# Side-chain changes in a nanobody against a Penicillium protein

The target was the retrotransposon Copia-like N-terminal domain-containing protein from *Penicillium*.

Target sequence: MDSESGHPKLIRTNYHSWRLDAEVQLIGIGALGIVEGTEPVPEIPITTRAAEITTYTQSVKDYRQAREKAIQWIWNHIHSDFHSIVAAVRRDPRDMWLELERRLDAVCPFHYDYNWINDELPEG

Starting nanobody, numbered sequentially along the chain: EVKLVESGGGLVQPGGSLRLSCAASGSTVRIYEMGWYRQTPGKQRDLVADIFIVGVITYGDSVKGRFTISRDNTKNTVYLQMNSLKPEDTAVYYCYGMDVRVYDYWGQGTQVTVSS

The predicted pose of the binder on its target:
């Protein structure tokens, strides 16, 4: 339980070590694919068969649980200074993950100066 | 963000009928599943009726044969026709929806009261 509480929070100077540790922790809770965008969203059945609906329903439950775990883990392991950075996207852990990378990874292709907090980032 | 807007609740005598409606607004994403749950004080929300975009319907056992769910996929609107209402149908009825990215949404709830 408390292995997650013993991890250092993200601050401006520890992004790369924090990310490596975060990846290990997200594997442990079954949520790394959610934040990396590699976990497929359950596909809507194209049939009315009850068994396929039941399988889909279980897949949705599992997907939502992993997504919620990822959101909680990220939110609780970033310094409060970064909560405002991800607040607008906090329902989407992939977007939270990308926003943190964009702000803190010096090699991120979308990071072009430190003023992007002031809405100078290009809109996609 | 999807918002679910409910209407049609109220007070009705036993044996009467009500029709609830719920419209999903505020998003262009498709709403795969829509339905109704109900809750009495001190209890968890129970499934009343659920309908998928492909037309598969599930009813709670206590309402089967008396309630009918339908949806208009072009309006993202779900309807619940409640006939032969009983005092035990008294509850807050909540609209439920799930979009294609598997985000769920709940309405504010509408009170249905069945009494003399």
């Amino acid at each position: 339980m408390d292995s997650e509480s013993g991890h250092p929070k993200l601050i401006r100077t520890n992004y790369h070590s924090w990310r490596l540790d975060a990846e290990v922790q997200l594997i442990g809770i079954g949520a790394l694919g959610i934040v990396e965008g590699t976990e497929p969203v359950p596909e809507i059945p194209i049939t009315t068969r009850a068994a396929e609906i039941t399988t889909y329903t279980q897949s949705v439950k599992d997907y939502r649980q992993a997504r919620e775990k990822a959101i909680q883990w990220i939110w609780n392991h970033i310094h409060s200074d970064f909560h405002s950075i991800v607040a607008a996207v906090r329902r989407d852990p992939r977007d939270m993950w990308l926003e943190l990378e964009r702000r803190l990874d010096a090699v991120c292709p979308f990071h072009y100066d430190y003023n992007w907090i002031n809405d100078e980032l290009p809109e996609g | 963000e999807v918002k679910l807007v409910e209407s049609g609740g109220g007070l009705v005598q036993p044996g009467g009928s009500l029709r609830l409606s719920c419209a999903a607004s505020g998003s262009t994403v498709r709403i795969y599943e829509m339905g109704w749950y109900r809750q009495t004080p001190g209890k968890q929300r129970d499934l009343v009726a659920d309908i998928f975009i492909v037309g598969v319907i599930t009813y709670g056992d206590s309402v089967k044969g008396r309630f009918t769910i339908s949806r208009d996929n072009t309006k993202n609107t779900v309807y619940l026709q409640m006939n032969s209402l009983k005092p035990e149908d008294t509850a807050v009825y909540y609209c439920y929806g799930m979009d294609v990215r598997v985000y769920d949404y709940w309405g504010q709830g509408t009170q249905v009261t069945v009494s003399s």

All structures and binding effects described here were computed predictions, not experimental measurements.

## 1. Tyrosine at position 102

The binder with tyrosine in place of Val102, in CDR3, was predicted to bind more weakly than the starting design. The valine had rested against target Val60, Tyr63 and Arg64, with backbone hydrogen bonds to Arg64 and Arg67. The variant could not be placed reliably, perhaps because an aromatic ring was too bulky for this helical surface. The starting sequence remained the working design.

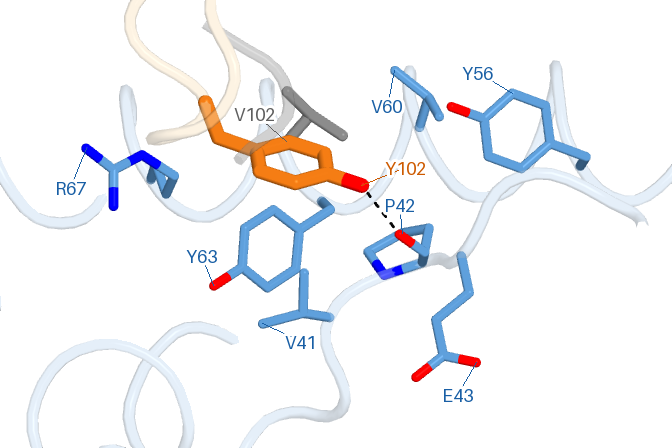
Tyrosine (orange) in place of binder Val102 (gray), with target residues in blue, including Val60, Tyr63 and Arg67. Throughout, dashed lines are the polar contacts of just the one model drawn; only those that persist from model to model count as bonds in the text.

## 2. Leucine at position 98

For leucine in place of Met98, in CDR3, the predicted verdict was neutral. Methionine had lain against target Tyr56 and Val60, whereas the shorter, branched leucine only grazed Val60. Binder Asp104 also lost its packing against target Arg64. These contacts apparently mattered little, and the change was not adopted here.

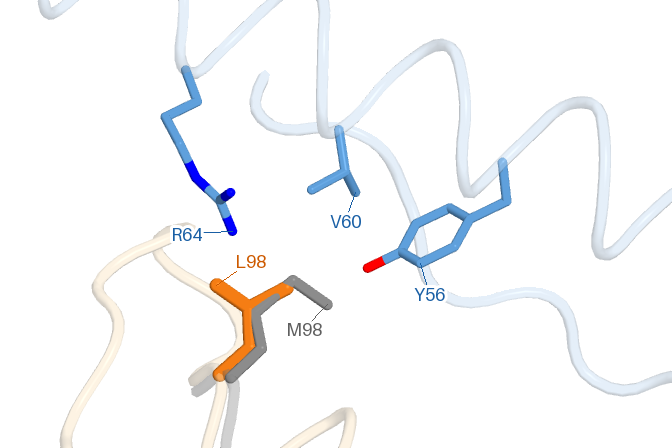
Leucine in place of binder Met98, beside target Tyr56, Val60 and Arg64.

## 3. Glycine at position 56

The variant with glycine in place of Val56, in CDR2, was expected to lose affinity. Valine had covered target Thr48 and Ile53, and without it no dependable binding arrangement emerged. Glycine removed that nonpolar surface and may also have loosened the loop. Valine stayed.

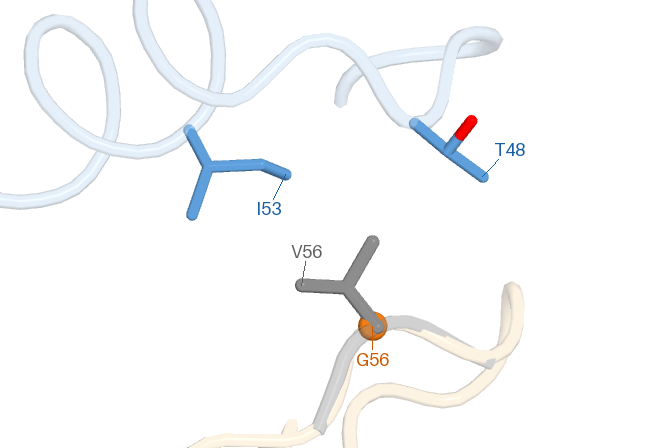
Glycine in place of binder Val56, overlaid on the earlier design's pose, with target Thr48 and Ile53.

## 4. Glycine at position 101

In silico, glycine in place of Arg101, in CDR3, lowered affinity sharply. Arg101 had made a backbone hydrogen bond to target Arg67, and the variant's position on the target was uncertain. Since glycine can form the same bond, that contact alone did not explain the loss. The arginine side chain may have helped the loop hold its shape, and it was retained.

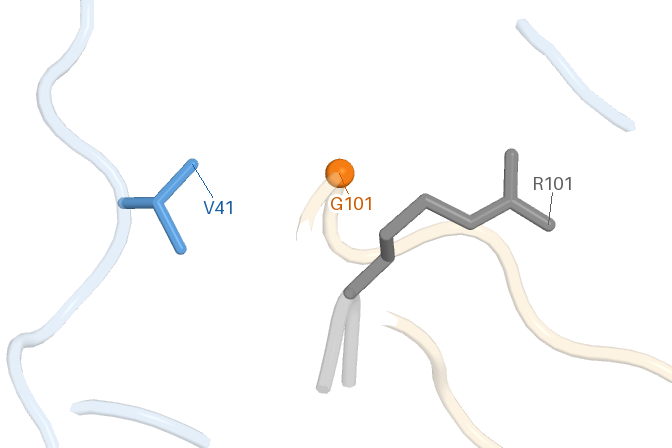
Glycine in place of binder Arg101, near target Val41.

## 5. Glutamine at position 104

With glutamine in place of Asp104, in CDR3, the modelled affinity moved steeply downward. Aspartate had leaned on target Arg64 and formed a salt bridge with it. Glutamine, longer and uncharged, gave no convincing complex, suggesting that a negative charge mattered beside this arginine-rich patch. The working design kept aspartate.

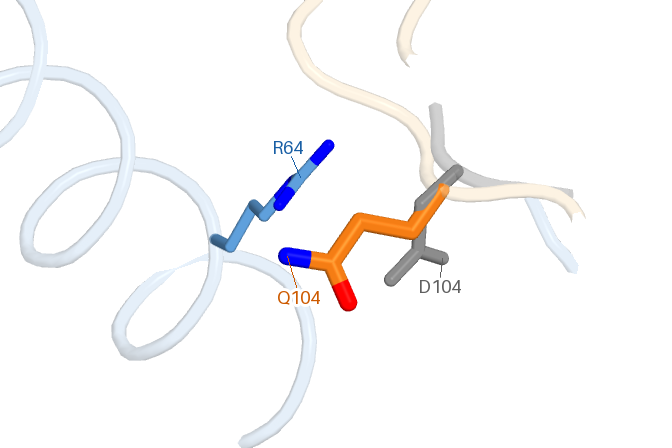
Glutamine in place of binder Asp104, overlaid on the earlier design's pose, with target Arg64.

## 6. Tryptophan at position 103

The binder with tryptophan in place of Tyr103, in CDR3, was predicted to bind about as well as the working design. Tyrosine had lain against target Arg67 and Arg91 and hydrogen-bonded to the Arg91 backbone. Tryptophan kept both arginine contacts and reached target Asp92 but lacked the hydrogen bond, while binder Val102 lost contact with target Val60. The larger ring plausibly offset these losses without adding more, and tyrosine stayed.

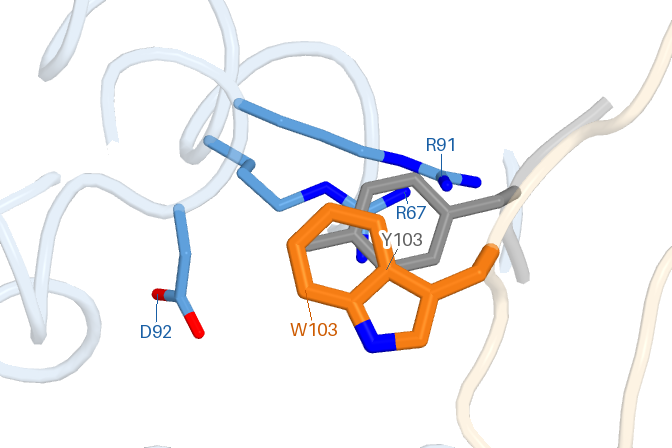
Tryptophan in place of binder Tyr103, with target Arg67, Arg91 and Asp92.

## 7. Aspartate at position 105

For aspartate in place of Tyr105, in CDR3, the computed verdict was a large loss. Tyrosine had only brushed target Arg91, yet the variant had no well-defined binding mode. So faint a contact did not account for the result, although the ring may have supported the binder's own loop. The change was discarded.

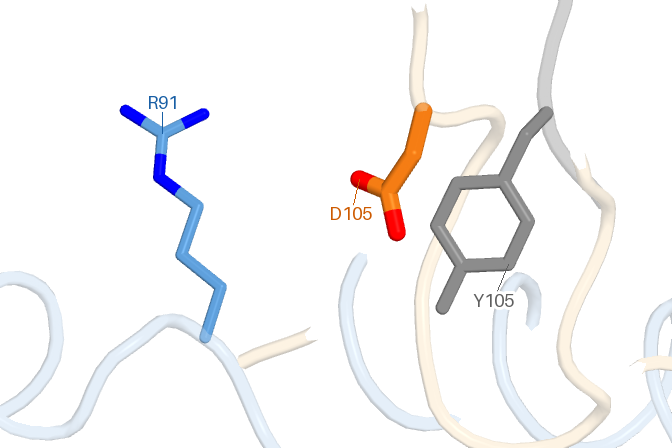
Aspartate in place of binder Tyr105, near target Arg91.

## 8. Changes at positions 54, 58 and 98

The variant with tyrosine in place of Val54 and valine in place of Thr58, both in CDR2, and leucine in place of Met98, in CDR3, was expected to gain affinity. Val54 had merely skimmed target Pro45, Thr47 and Thr48, whereas tyrosine settled against Ile44, Pro45 and Ile46, a nonpolar stretch of loop suited to a broad ring. Position 58 made no lasting target contact before or after, and Leu98 touched target Val60 but gave up Tyr56.

Elsewhere, binder Ile53 met target Ile44 and binder Val56 met target Ala50, while the salt bridge from framework Glu1 to target Arg91 disappeared. The added CDR2 packing offered a plausible explanation, but no single change could be credited. All three entered the working design.

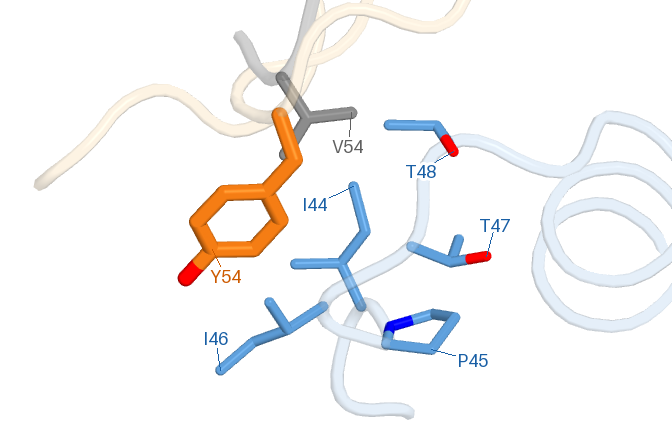
Tyrosine in place of binder Val54, with target Ile44, Pro45, Ile46, Thr47 and Thr48.

## 9. Leucine at position 103

In silico, leucine in place of Tyr103 greatly reduced affinity. In the working design, this CDR3 tyrosine had rested on target Arg67 and hydrogen-bonded to Asp92; with leucine, no trustworthy placement was found. Given the earlier tolerance of tryptophan, the site probably favored a flat aromatic face against arginine over hydrophobicity alone. Tyrosine was kept.

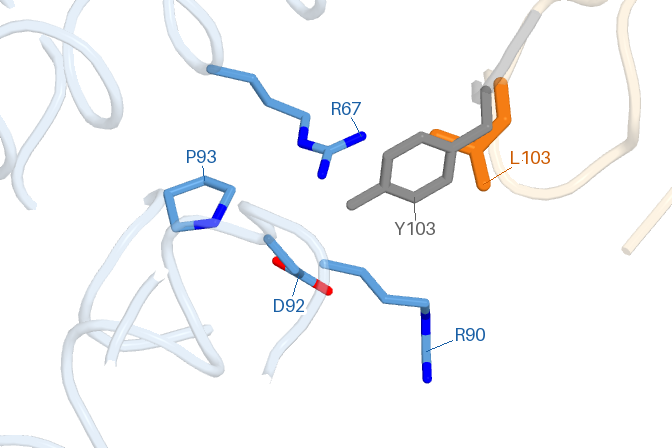
Leucine in place of binder Tyr103, with target Arg67, Arg90, Asp92 and Pro93.

## 10. Isoleucine at position 102

With isoleucine in place of Val102, in CDR3, the predicted affinity moved upward. Isoleucine preserved the contacts with target Val60 and Tyr63 and the backbone hydrogen bond to Arg67, and exchanged packing against Arg64 for Val41. One extra carbon seemed to extend its reach into a nonpolar patch while keeping the branched shape that tyrosine had lacked. The change was carried forward.

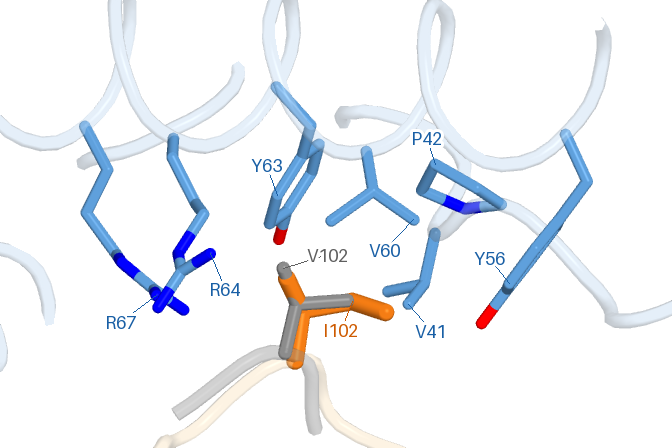
Isoleucine in place of binder Val102, with target residues including Val41, Val60, Tyr63 and Arg67.

## 11. Threonine at position 101

The binder with threonine in place of Arg101 was predicted to bind far more weakly than the working design. The arginine's only steady contact had again been its backbone hydrogen bond to target Arg67, and the variant could not be positioned with confidence. As with glycine, the contacts left the loss unexplained, though both results suggested a role for the long, charged side chain in CDR3. Arginine remained.

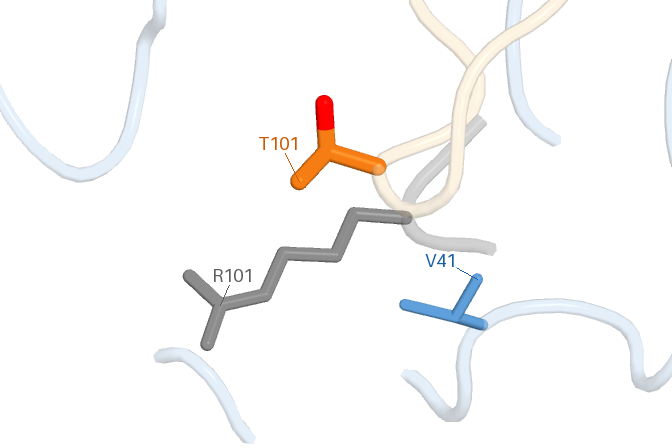
Threonine in place of binder Arg101, near target Val41.

## 12. Asparagine at position 32

For asparagine in place of Tyr32, in CDR1, the modelled verdict was a gain. Both residues lay against target Ile44, but asparagine added a hydrogen bond to target Tyr56. Its short amide was probably well placed to meet a polar group amid otherwise nonpolar surroundings. Asn32 joined the working design.

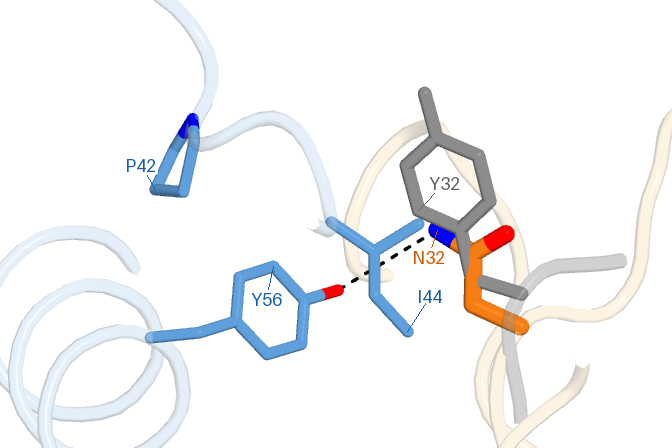
Asparagine in place of binder Tyr32, with target Pro42, Ile44 and Tyr56.

## 13. Isoleucine at position 52

The variant with isoleucine in place of Phe52, in CDR2, was expected to lose much of its affinity. The ring had spanned target Ile44, Ile53 and Tyr56, whereas isoleucine scarcely reached target Ile53 and Thr57. The binder's own Ile53 picked up target Pro45, Ile53 and Tyr56, but binder Asn32 lost both its contacts and binder Tyr54 left target Ile46. The ring thus appeared to organize its neighbors as well as fill space, and it was retained.

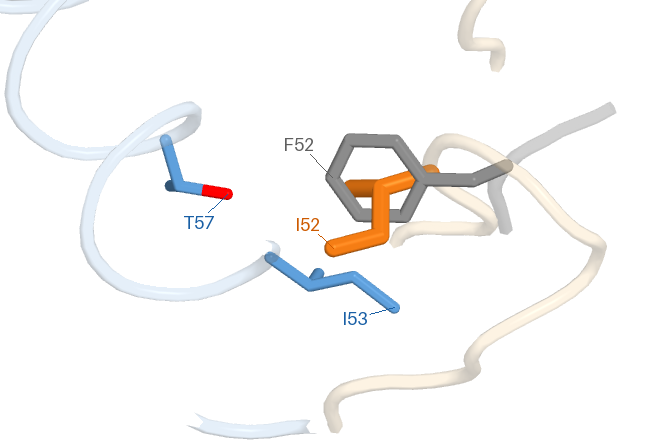
Isoleucine in place of binder Phe52, with the old binder overlaid on the new pose, beside target Ile53 and Thr57.

## 14. Histidine at position 52

In silico, histidine in place of Phe52 lowered affinity. Histidine still met target Ile44 and Ile53 but no longer Tyr56. Binder Tyr54 gained contact with target Ile44, while binder Asn32 lost its hydrogen bond and binder Val56 and Leu98 parted from target Ala50 and Val60, respectively. The penalty was milder than with isoleucine, suggesting that a smaller, more polar ring was a partial substitute. Phenylalanine stayed.

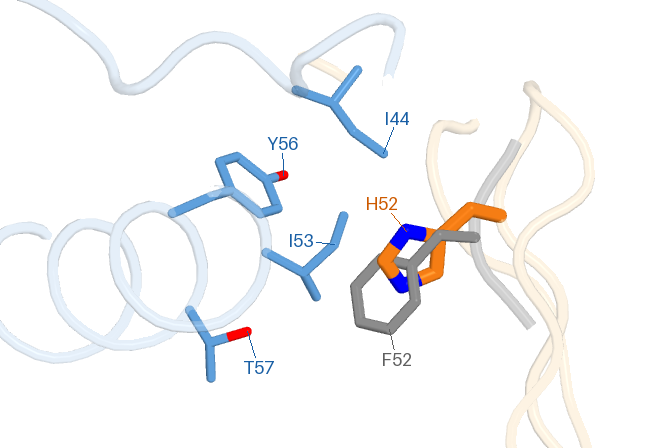
Histidine in place of binder Phe52, with target Ile44, Ile53, Tyr56 and Thr57.

## 15. Changes at positions 32, 53 and 54

With tyrosine in place of Asn32 in CDR1, and tyrosine in place of Ile53 and phenylalanine in place of Tyr54 in CDR2, the computed affinity moved downward. Tyr32 touched target Ile44, Pro45, Ile53 and Tyr56, and hydrogen-bonded to the Pro45 backbone instead of Tyr56. Binder Tyr53 made no persistent target contact, and Phe54 kept target Ile46 but lost Pro45. Target Ile44 gained binder Val100 as a partner while losing binder positions 52 and 53.

The wider reach of Tyr32 may have come at the expense of CDR2 packing, although the three effects could not be separated. None of the changes was kept.

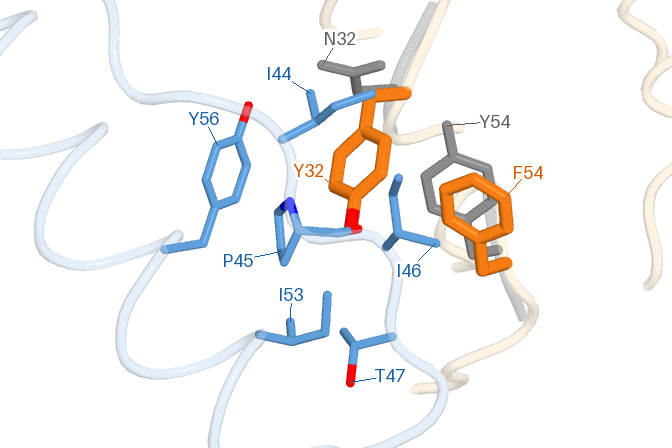
Tyrosine in place of binder Asn32 and phenylalanine in place of binder Tyr54, with target residues including Ile44, Pro45, Ile46 and Tyr56.

## 16. Lysine at position 32

The binder with lysine in place of Asn32, in CDR1, was predicted to bind much more weakly than the working design. Lysine stayed against target Ile44 but hydrogen-bonded to the Pro42 backbone instead of Tyr56. Binder Glu33 took up a hydrogen bond to target Tyr56, and binder Ile102 reached target Pro42. However, binder Tyr54 lost target Pro45, and binder Val56 lost target Ala50 and Ile53. The long, charged side chain may have shifted CDR2 off its nonpolar patch, and asparagine was retained.

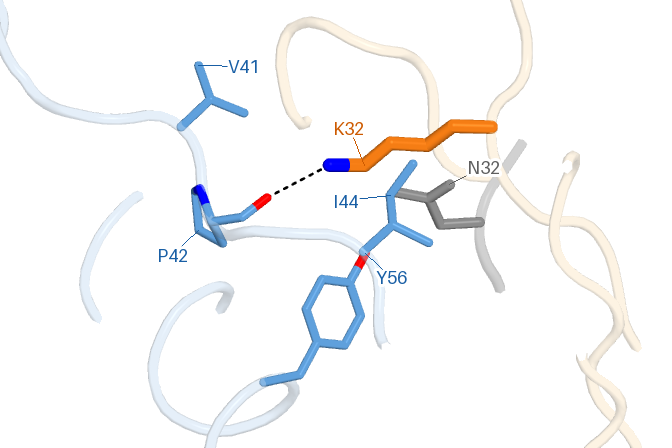
Lysine in place of binder Asn32, with target Val41, Pro42, Ile44 and Tyr56.

## The resulting design and the target's preferences

The best design overall was variant 12, which carried Asn32, Tyr54, Val58, Leu98 and Ile102. Its predicted binding far exceeded that of the starting nanobody, and its interface was modelled with confidence.

Final sequence: EVKLVESGGGLVQPGGSLRLSCAASGSTVRINEMGWYRQTPGKQRDLVADIFIYGVIVYGDSVKGRFTISRDNTKNTVYLQMNSLKPEDTAVYYCYGLDVRIYDYWGQGTQVTVSS

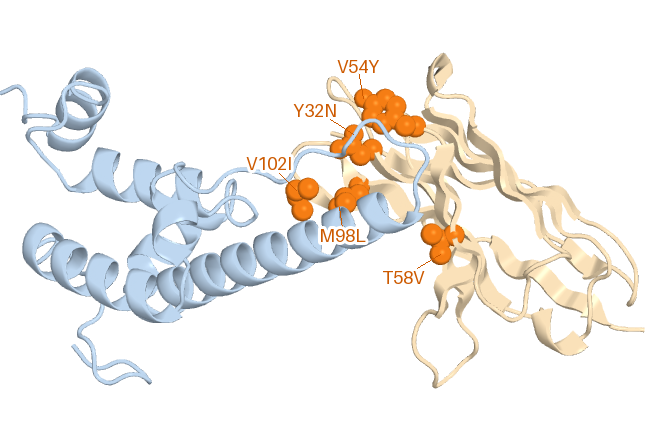
The whole final complex, with the target in pale blue, the binder in pale orange and the side chains that differ from the start as orange spheres.

The predictions favored nonpolar cover for the target's Ile44 to Thr48 loop and the adjoining helix. In CDR2, this came from phenylalanine at 52, isoleucine at 53, tyrosine at 54 and valine at 56, although positions 53 and 54 were never changed alone. Beside them, the short amide of binder Asn32 supplied a hydrogen bond to target Tyr56.

In CDR3, the predictions favored isoleucine at 102 against target Val41, Val60 and Tyr63, and an aromatic ring at 103 against target Arg67 and Arg91. They also favored aspartate at 104, whose salt bridge involved target Arg64 at the start and Arg91 at the end. Binder Tyr96 hydrogen-bonded to target Arg64 but was never varied, and position 98 accepted methionine or leucine.

The changes to avoid, on these predictions, were isoleucine or histidine at binder position 52, glycine at 56, lysine at 32, tyrosine at 102, and removal of the ring at 103 or the charge at 104. They also favored keeping binder Arg101 and Tyr105, whose replacements cost far more than their sparse contacts suggested.